# Fitting a minibinder to the loop and strands of a bacterial toxin

How can a helical protein grip a surface that mixes oily groups with charges of both signs? This site on a type II toxin-antitoxin mRNA interferase toxin of the RelE/StbE family places aromatic rings and a glutamate in a loop, beside strands bearing hydrophobic side chains and an arginine.

Target sequence: MLDIEYHNLFRKDYKKYLKNGFDSKLLDEVVLELRQQKSLDPKYKDHMLKGEWYPCRECHIKPNILLVYIVRNNTLWLLRLGSHSELF

Starting 90-residue minibinder: QNVSMKELDNFISDFAGTAIIYGADRKSLKELAELFEEYKKNPSEESRRKFYRKLKEAIEEFSKKNPELGREFKKLLKKYPSVRKAVEEQ

This is the structural model for those sequences.
Amino acid sequence: MLDIEYHNLFRKDYKKYLKNGFDSKLLDEVVLELRQQKSLDPKYKDHMLKGEWYPCRECHIKPNILLVYIVRNNTLWLLRLGSHSELF
Amino acid sequence: QNVSMKELDNFISDFAGTAIIYGADRKSLKELAELFEEYKKNPSEESRRKFYRKLKEAIEEFSKKNPELGREFKKLLKKYPSVRKAVEEQ
């Protein structure tokens, strides 16, 4: 199971979303699968990002809420949490 | 003489991934990615030169702003000696 790290930007995003009623169980389910290095269900639309975020990946925790992450050196880094317009 | 696109893609993945984790400037990373995509799509002496010049600038910029990141780049360049040589030629 991968180690996990929370980027400072993710911590800020997550605190904002928790204040606004985000259900943390939705994130926890996806993070557990990612830490186990399992392929995510297609509904999460997991894919590699291009441009400034390459080679990070994103997936849809909810249709309008994205998780940006990267796996490096046996560690899952959570980088950002937010809507497409907030992140891009 | 040229680094293969496969080896270069592996290097850029490691370089960009490391830079992102250390909080490097995303505008510089975007510009580098655009030049890399152009070099992959239309290989030429000019597109190669633009890419490697930007890569060298990014390494220097990020290393100056964050010495720990600079040390990580030195390790990475040891792993990819052909890329190191191409950067040094700029």

All structures and outcomes here are computed, not measured in an assay. Each mutant is built on the running best, initially the starting design. Residues belong to the binder unless marked as the target's.

## Helices 1 and 2 against the target

Is L29→H + K30→Y + A33→H a predicted improvement over the running best?

Prediction: No, it's a large step backward. Beforehand, these helix 2 residues line the target loop: K30 rests against target E52, A33 against target G51, and L29 grazes both. The mutant cannot be placed reliably; perhaps three rings crowd the loop.

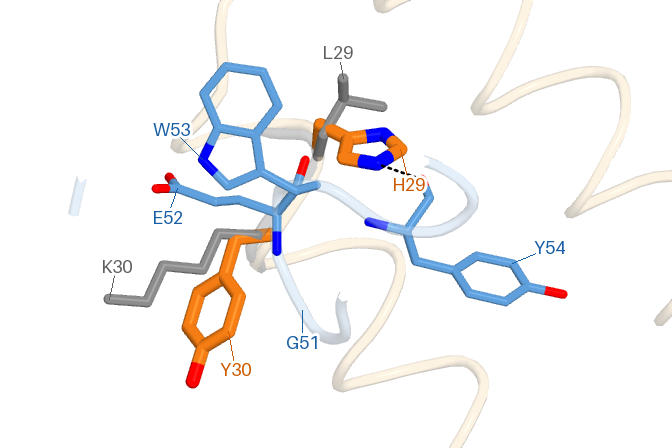
L29→H + K30→Y near target G51, E52, W53 and Y54, with old side chains gray, new ones orange and target residues blue. Each close-up shows one of several predicted models, with close polar atoms joined by dashes; the text counts only contacts that most of the models share.

Is modelled binding worse or better with G17→L + T18→K + R26→F?

Prediction: Far worse. T18 originally hydrogen-bonds to target R72, and R26 forms a salt bridge with target E52. No dependable pose emerges, but lysine could repel the target arginine, and phenylalanine cannot form a salt bridge.

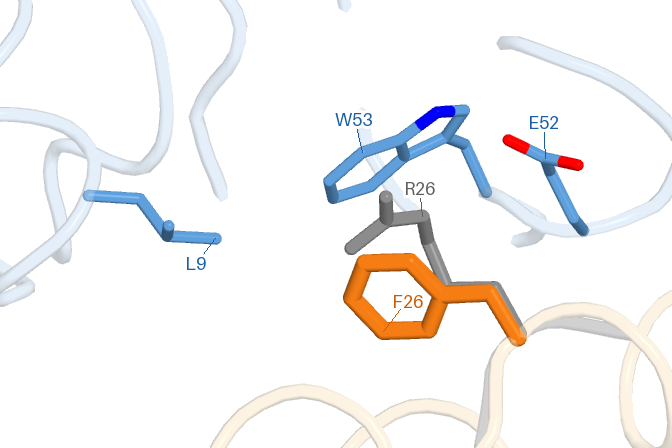
R26→F, overlaid on the earlier design's pose, near target L9, E52 and W53.

Would one expect D9→E + S13→A + T18→A to bind less well than the running best?

Prediction: No, comparable binding is expected, and the starting design stays. Positions 9 and 18 lose hydrogen bonds to target Y54 and R72 respectively, while A13 preserves serine's packing against target Y54 and P55. A new salt bridge from binder E72 to target R72 may offset the losses.

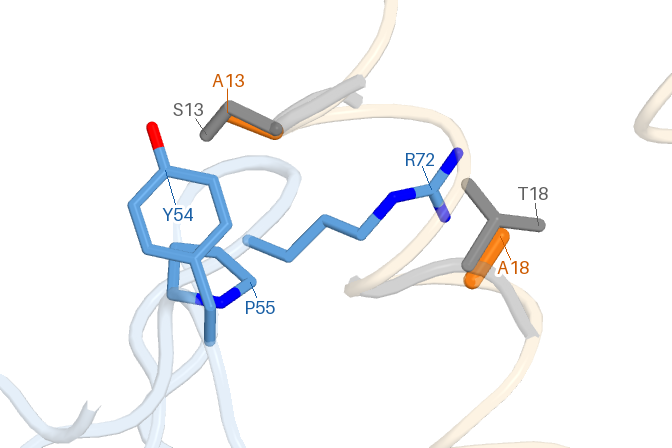
S13→A + T18→A beside target Y54, P55 and R72.

True or false: A16→W + I21→F + L29→Q strengthens predicted binding?

Prediction: False; it gets much weaker. I21 normally nestles among target I70, R72 and W77, while A16 brushes target Y54 and P55. Larger rings may not fit these spaces, though without a trustworthy pose no single edit can be blamed.

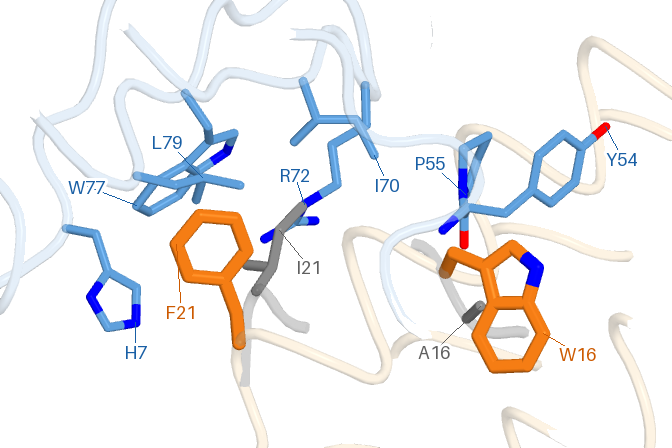
I21→F + A16→W with target Y54, P55, I70, R72 and W77.

## Helix 1 and its surroundings

How does computed binding shift, if at all, with A16→S + F51→L + K74→E?

Prediction: It shifts upward, and all three edits enter the running best. S16 skims target Y54 and P55 as alanine does, and positions 51 and 74, on helices 3 and 4, have no lasting target contact before or after. The contacts do not explain the gain.

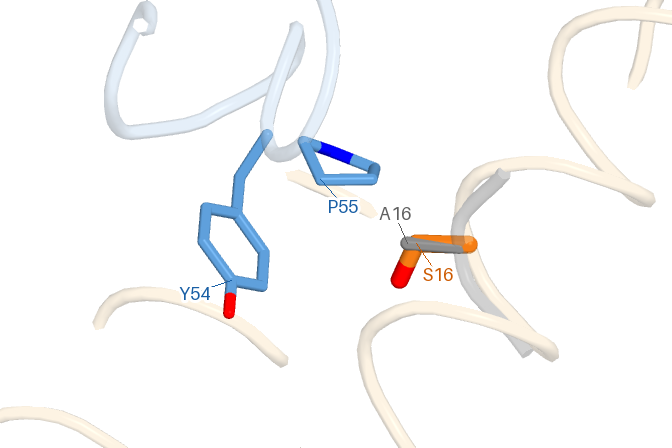
A16→S beside target Y54 and P55.

Does S16→R + T18→N + R26→Q improve on the running best's predicted binding?

Prediction: No, it's a major setback. R16 gains hydrogen bonds to the backbone of target G51, E52 and Y54, and N18 keeps the bond to target R72. However, Q26 loses the salt bridge to target E52, and I12, I20 and I21 lose contacts with target Y54, W53 and H7 respectively. New hydrogen bonds apparently cannot repay the wider disruption.

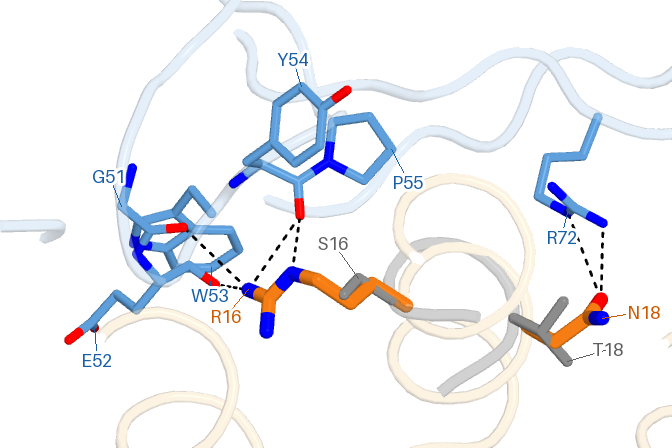
S16→R + T18→N with target G51, E52, Y54 and R72.

Is predicted binding worse or better with D9→S + S13→Y + G17→L?

Prediction: Much worse, with no credible placement. In the running best, D9 and S13 engage target Y54, and G17 lies just against target P55, I70 and R72. Lacking a side chain, glycine permits a close approach, which leucine there or tyrosine at 13 may obstruct.

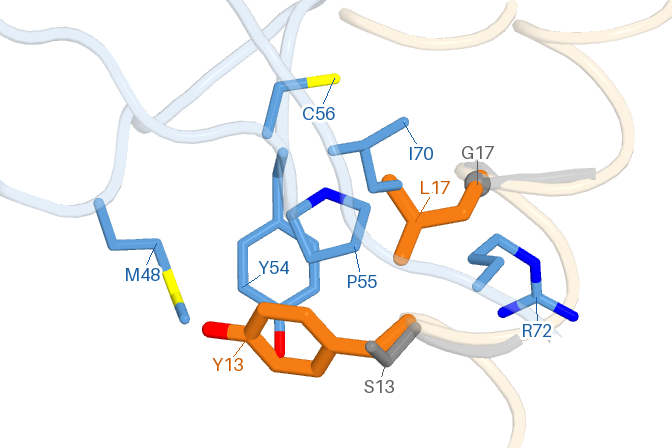
S13→Y + G17→L, overlaid on the earlier design's pose, near target Y54, P55, I70 and R72.

Would one anticipate weaker binding from S13→V + G17→S + R26→Y?

Prediction: Yes, far weaker binding is anticipated. The mutant's position is uncertain, but tyrosine lacks the charge that pairs R26 with target E52. Even modest growth at 13 and 17, both beside target P55, may also hurt.

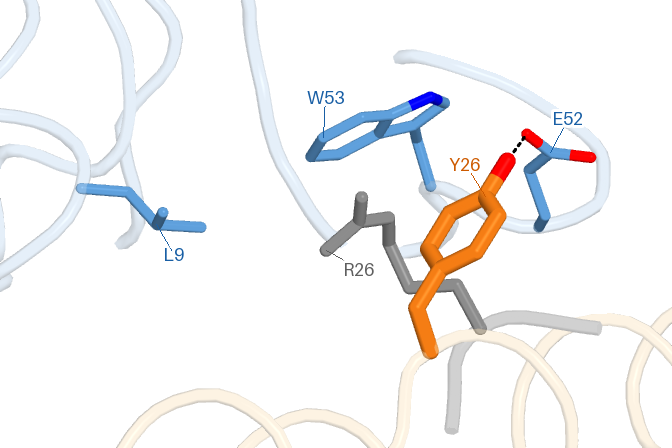
R26→Y near target L9, E52 and W53.

## Polar contacts and the strand patch

True or false: D9→F + D14→E + K30→Q strengthens modelled binding?

Prediction: False; it weakens. F9 trades a hydrogen bond for packing against target Y54, which I12 stops touching, and E14 loses aspartate's salt bridge to target R72. Q30 gains a hydrogen bond to the backbone of target E52, seemingly too little compensation.

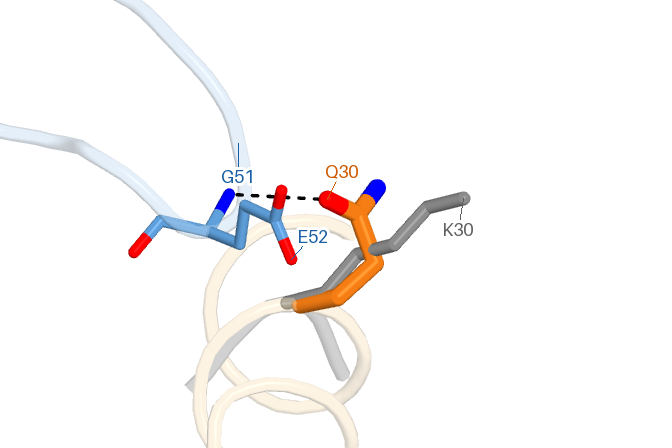
K30→Q beside target G51 and E52.

How, if at all, does predicted binding move with D9→Y + I21→Y + K30→H?

Prediction: It moves sharply downward. The original residues hold target Y54, the strands and target E52 respectively, and I21's backbone also hydrogen-bonds to target H7. The new contacts are unresolved, but tyrosine, like phenylalanine earlier, may fit position 21 poorly.

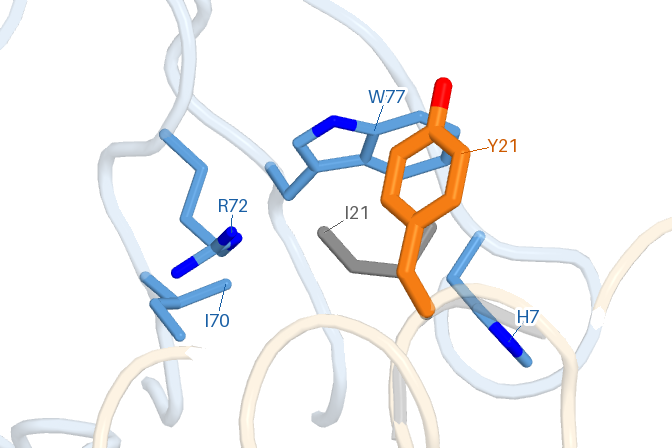
I21→Y, overlaid on the earlier design's pose, among target H7, I70, R72 and W77.

Is G17→N + I21→L + A33→D a predicted improvement over the running best?

Prediction: No, it's a long step backward, leaving no reliable pose. Asparagine adds bulk near target P55, leucine reshapes the side chain facing the strands, and aspartate puts a negative charge where alanine meets target G51, next to acidic target E52. Any of these could contribute.

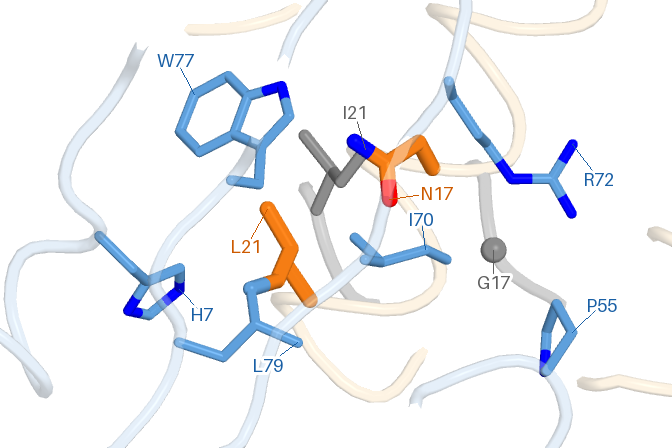
I21→L + G17→N with target H7, P55, I70, R72 and W77.

Is computed binding worse or better with S13→A + D14→E + L51→F?

Prediction: Worse. A13 retains the packing against target Y54 and P55, and position 51 stays clear of the target. E14 again loses the salt bridge to target R72, suggesting that length matters as well as charge, although restoring F51 may share responsibility.

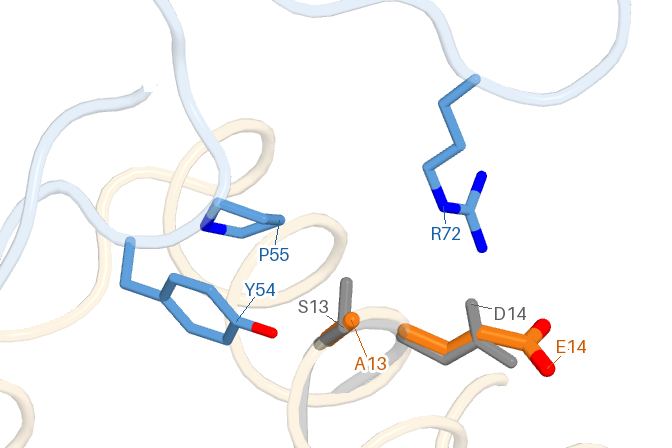
S13→A + D14→E near target Y54, P55 and R72.

## Along the aromatic loop

Would one expect S13→A + S28→K + L76→I to bind less well than the running best?

Prediction: No; one would expect better binding, and all three edits carry forward. Alanine covers target Y54 and P55 as serine does, position 28 still makes no persistent contact, and I76 newly grazes target R72. These small differences leave the gain unexplained.

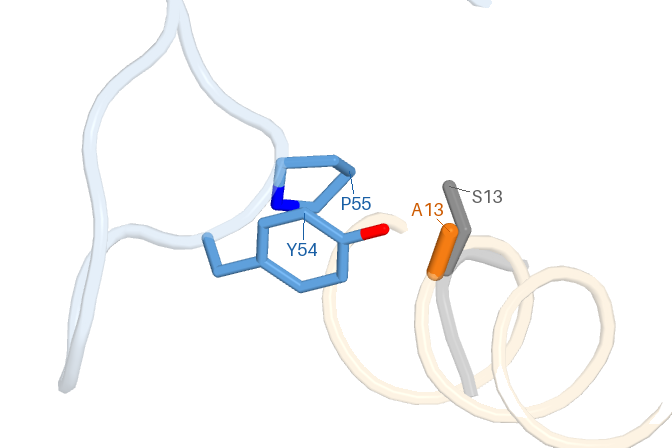
S13→A beside target Y54 and P55.

True or false: D9→H + T18→I + R26→K strengthens predicted binding?

Prediction: False; it becomes far weaker. H9 keeps the hydrogen bond to target Y54, but I18 merely leans against target R72, without threonine's hydrogen bond. K26 still touches target E52 and W53 yet loses the salt bridge, perhaps lacking arginine's reach and forked tip.

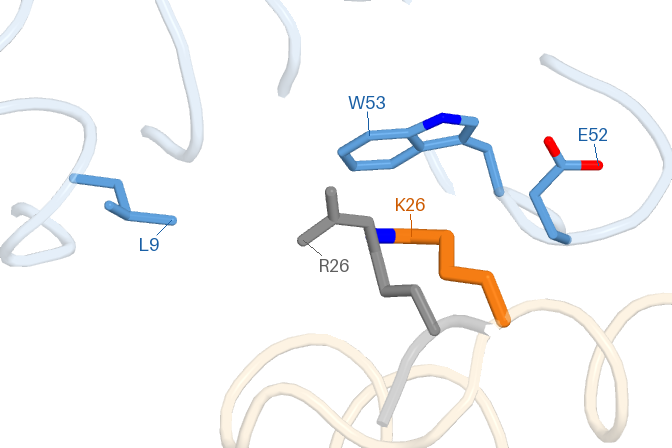
R26→K near target L9, E52 and W53.

How does modelled binding shift, if at all, with A33→Y + E34→D + F36→L?

Prediction: It shifts upward, making this mutant the running best. Where alanine meets only target G51, Y33 spreads across target K50, G51 and Y54. K30 also gains target G51, and R26 no longer sits near like-charged target R80, though I12 leaves target Y54. Positions 34 and 36 remain outside the interface, so tyrosine's broad ring is a plausible but unisolated cause.

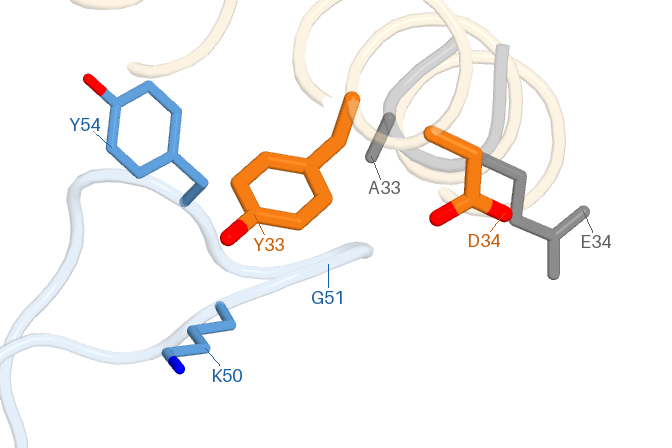
A33→Y + E34→D with target K50, G51 and Y54.

Does R26→N + L29→R + Y33→H improve on the running best's predicted binding?

Prediction: No, it falls far behind. H33 keeps tyrosine's partners, R29 gains a hydrogen bond to the backbone of target E52, and I20 gains target L79. N26 hydrogen-bonds to target E52 but gives up the salt bridge and the contact with target W53, losses that probably outweigh those additions.

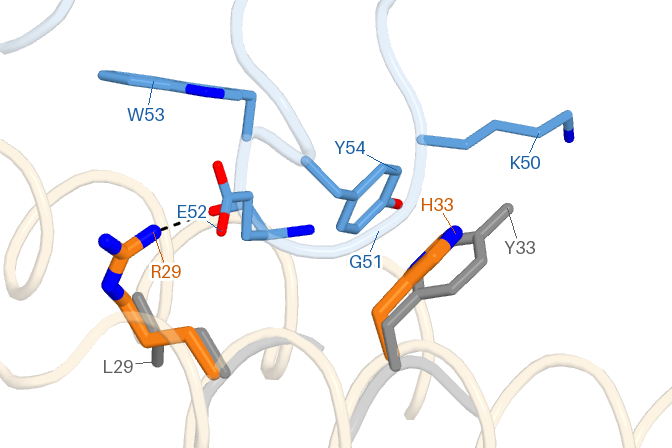
Y33→H + L29→R beside target K50, G51, E52, W53 and Y54.

## The whole interface

The overall best combines A16→S + F51→L + K74→E, then S13→A + S28→K + L76→I, then A33→Y + E34→D + F36→L. It is predicted to bind far better than the start, with a confidently modelled interface.

Final sequence: QNVSMKELDNFIADFSGTAIIYGADRKKLKELYDLLEEYKKNPSEESRRKLYRKLKEAIEEFSKKNPELGREFEKILKKYPSVRKAVEEQ

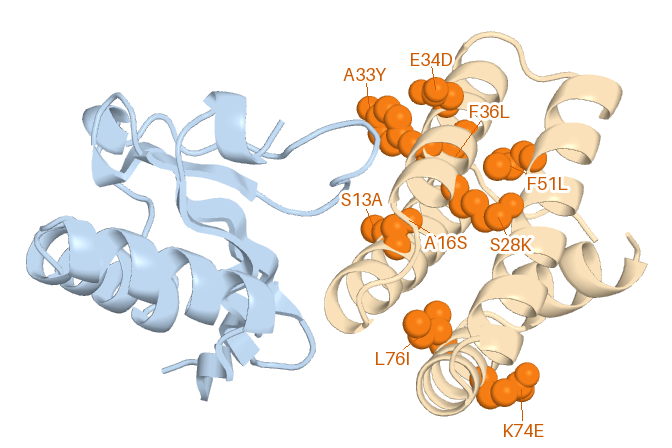
The final complex, with the target pale blue, the binder pale orange and side chains that differ from the start as orange spheres.

What does this target want from a binder?

On helix 1, the predictions favor isoleucines: I20 against target W53 and C56, and I21 against target I70, R72 and W77. D9 and T18 add hydrogen bonds to target Y54 and R72, though one mutant loses both without a net predicted cost. Small residues are favored at 13 and 16, glycine at 17, and aspartate over glutamate at 14, although its salt bridge is not among the final contacts.

On helix 2, they favor arginine at 26, pairing with target E52 and lying against target W53, lysine at 30 along target G51 and E52, and tyrosine at 33 across target K50, G51 and Y54.

They argue most consistently against replacing G17, I21 or R26: every mutant that does so is predicted to bind far worse. Because edits always come in groups, each of these preferences remains an inference.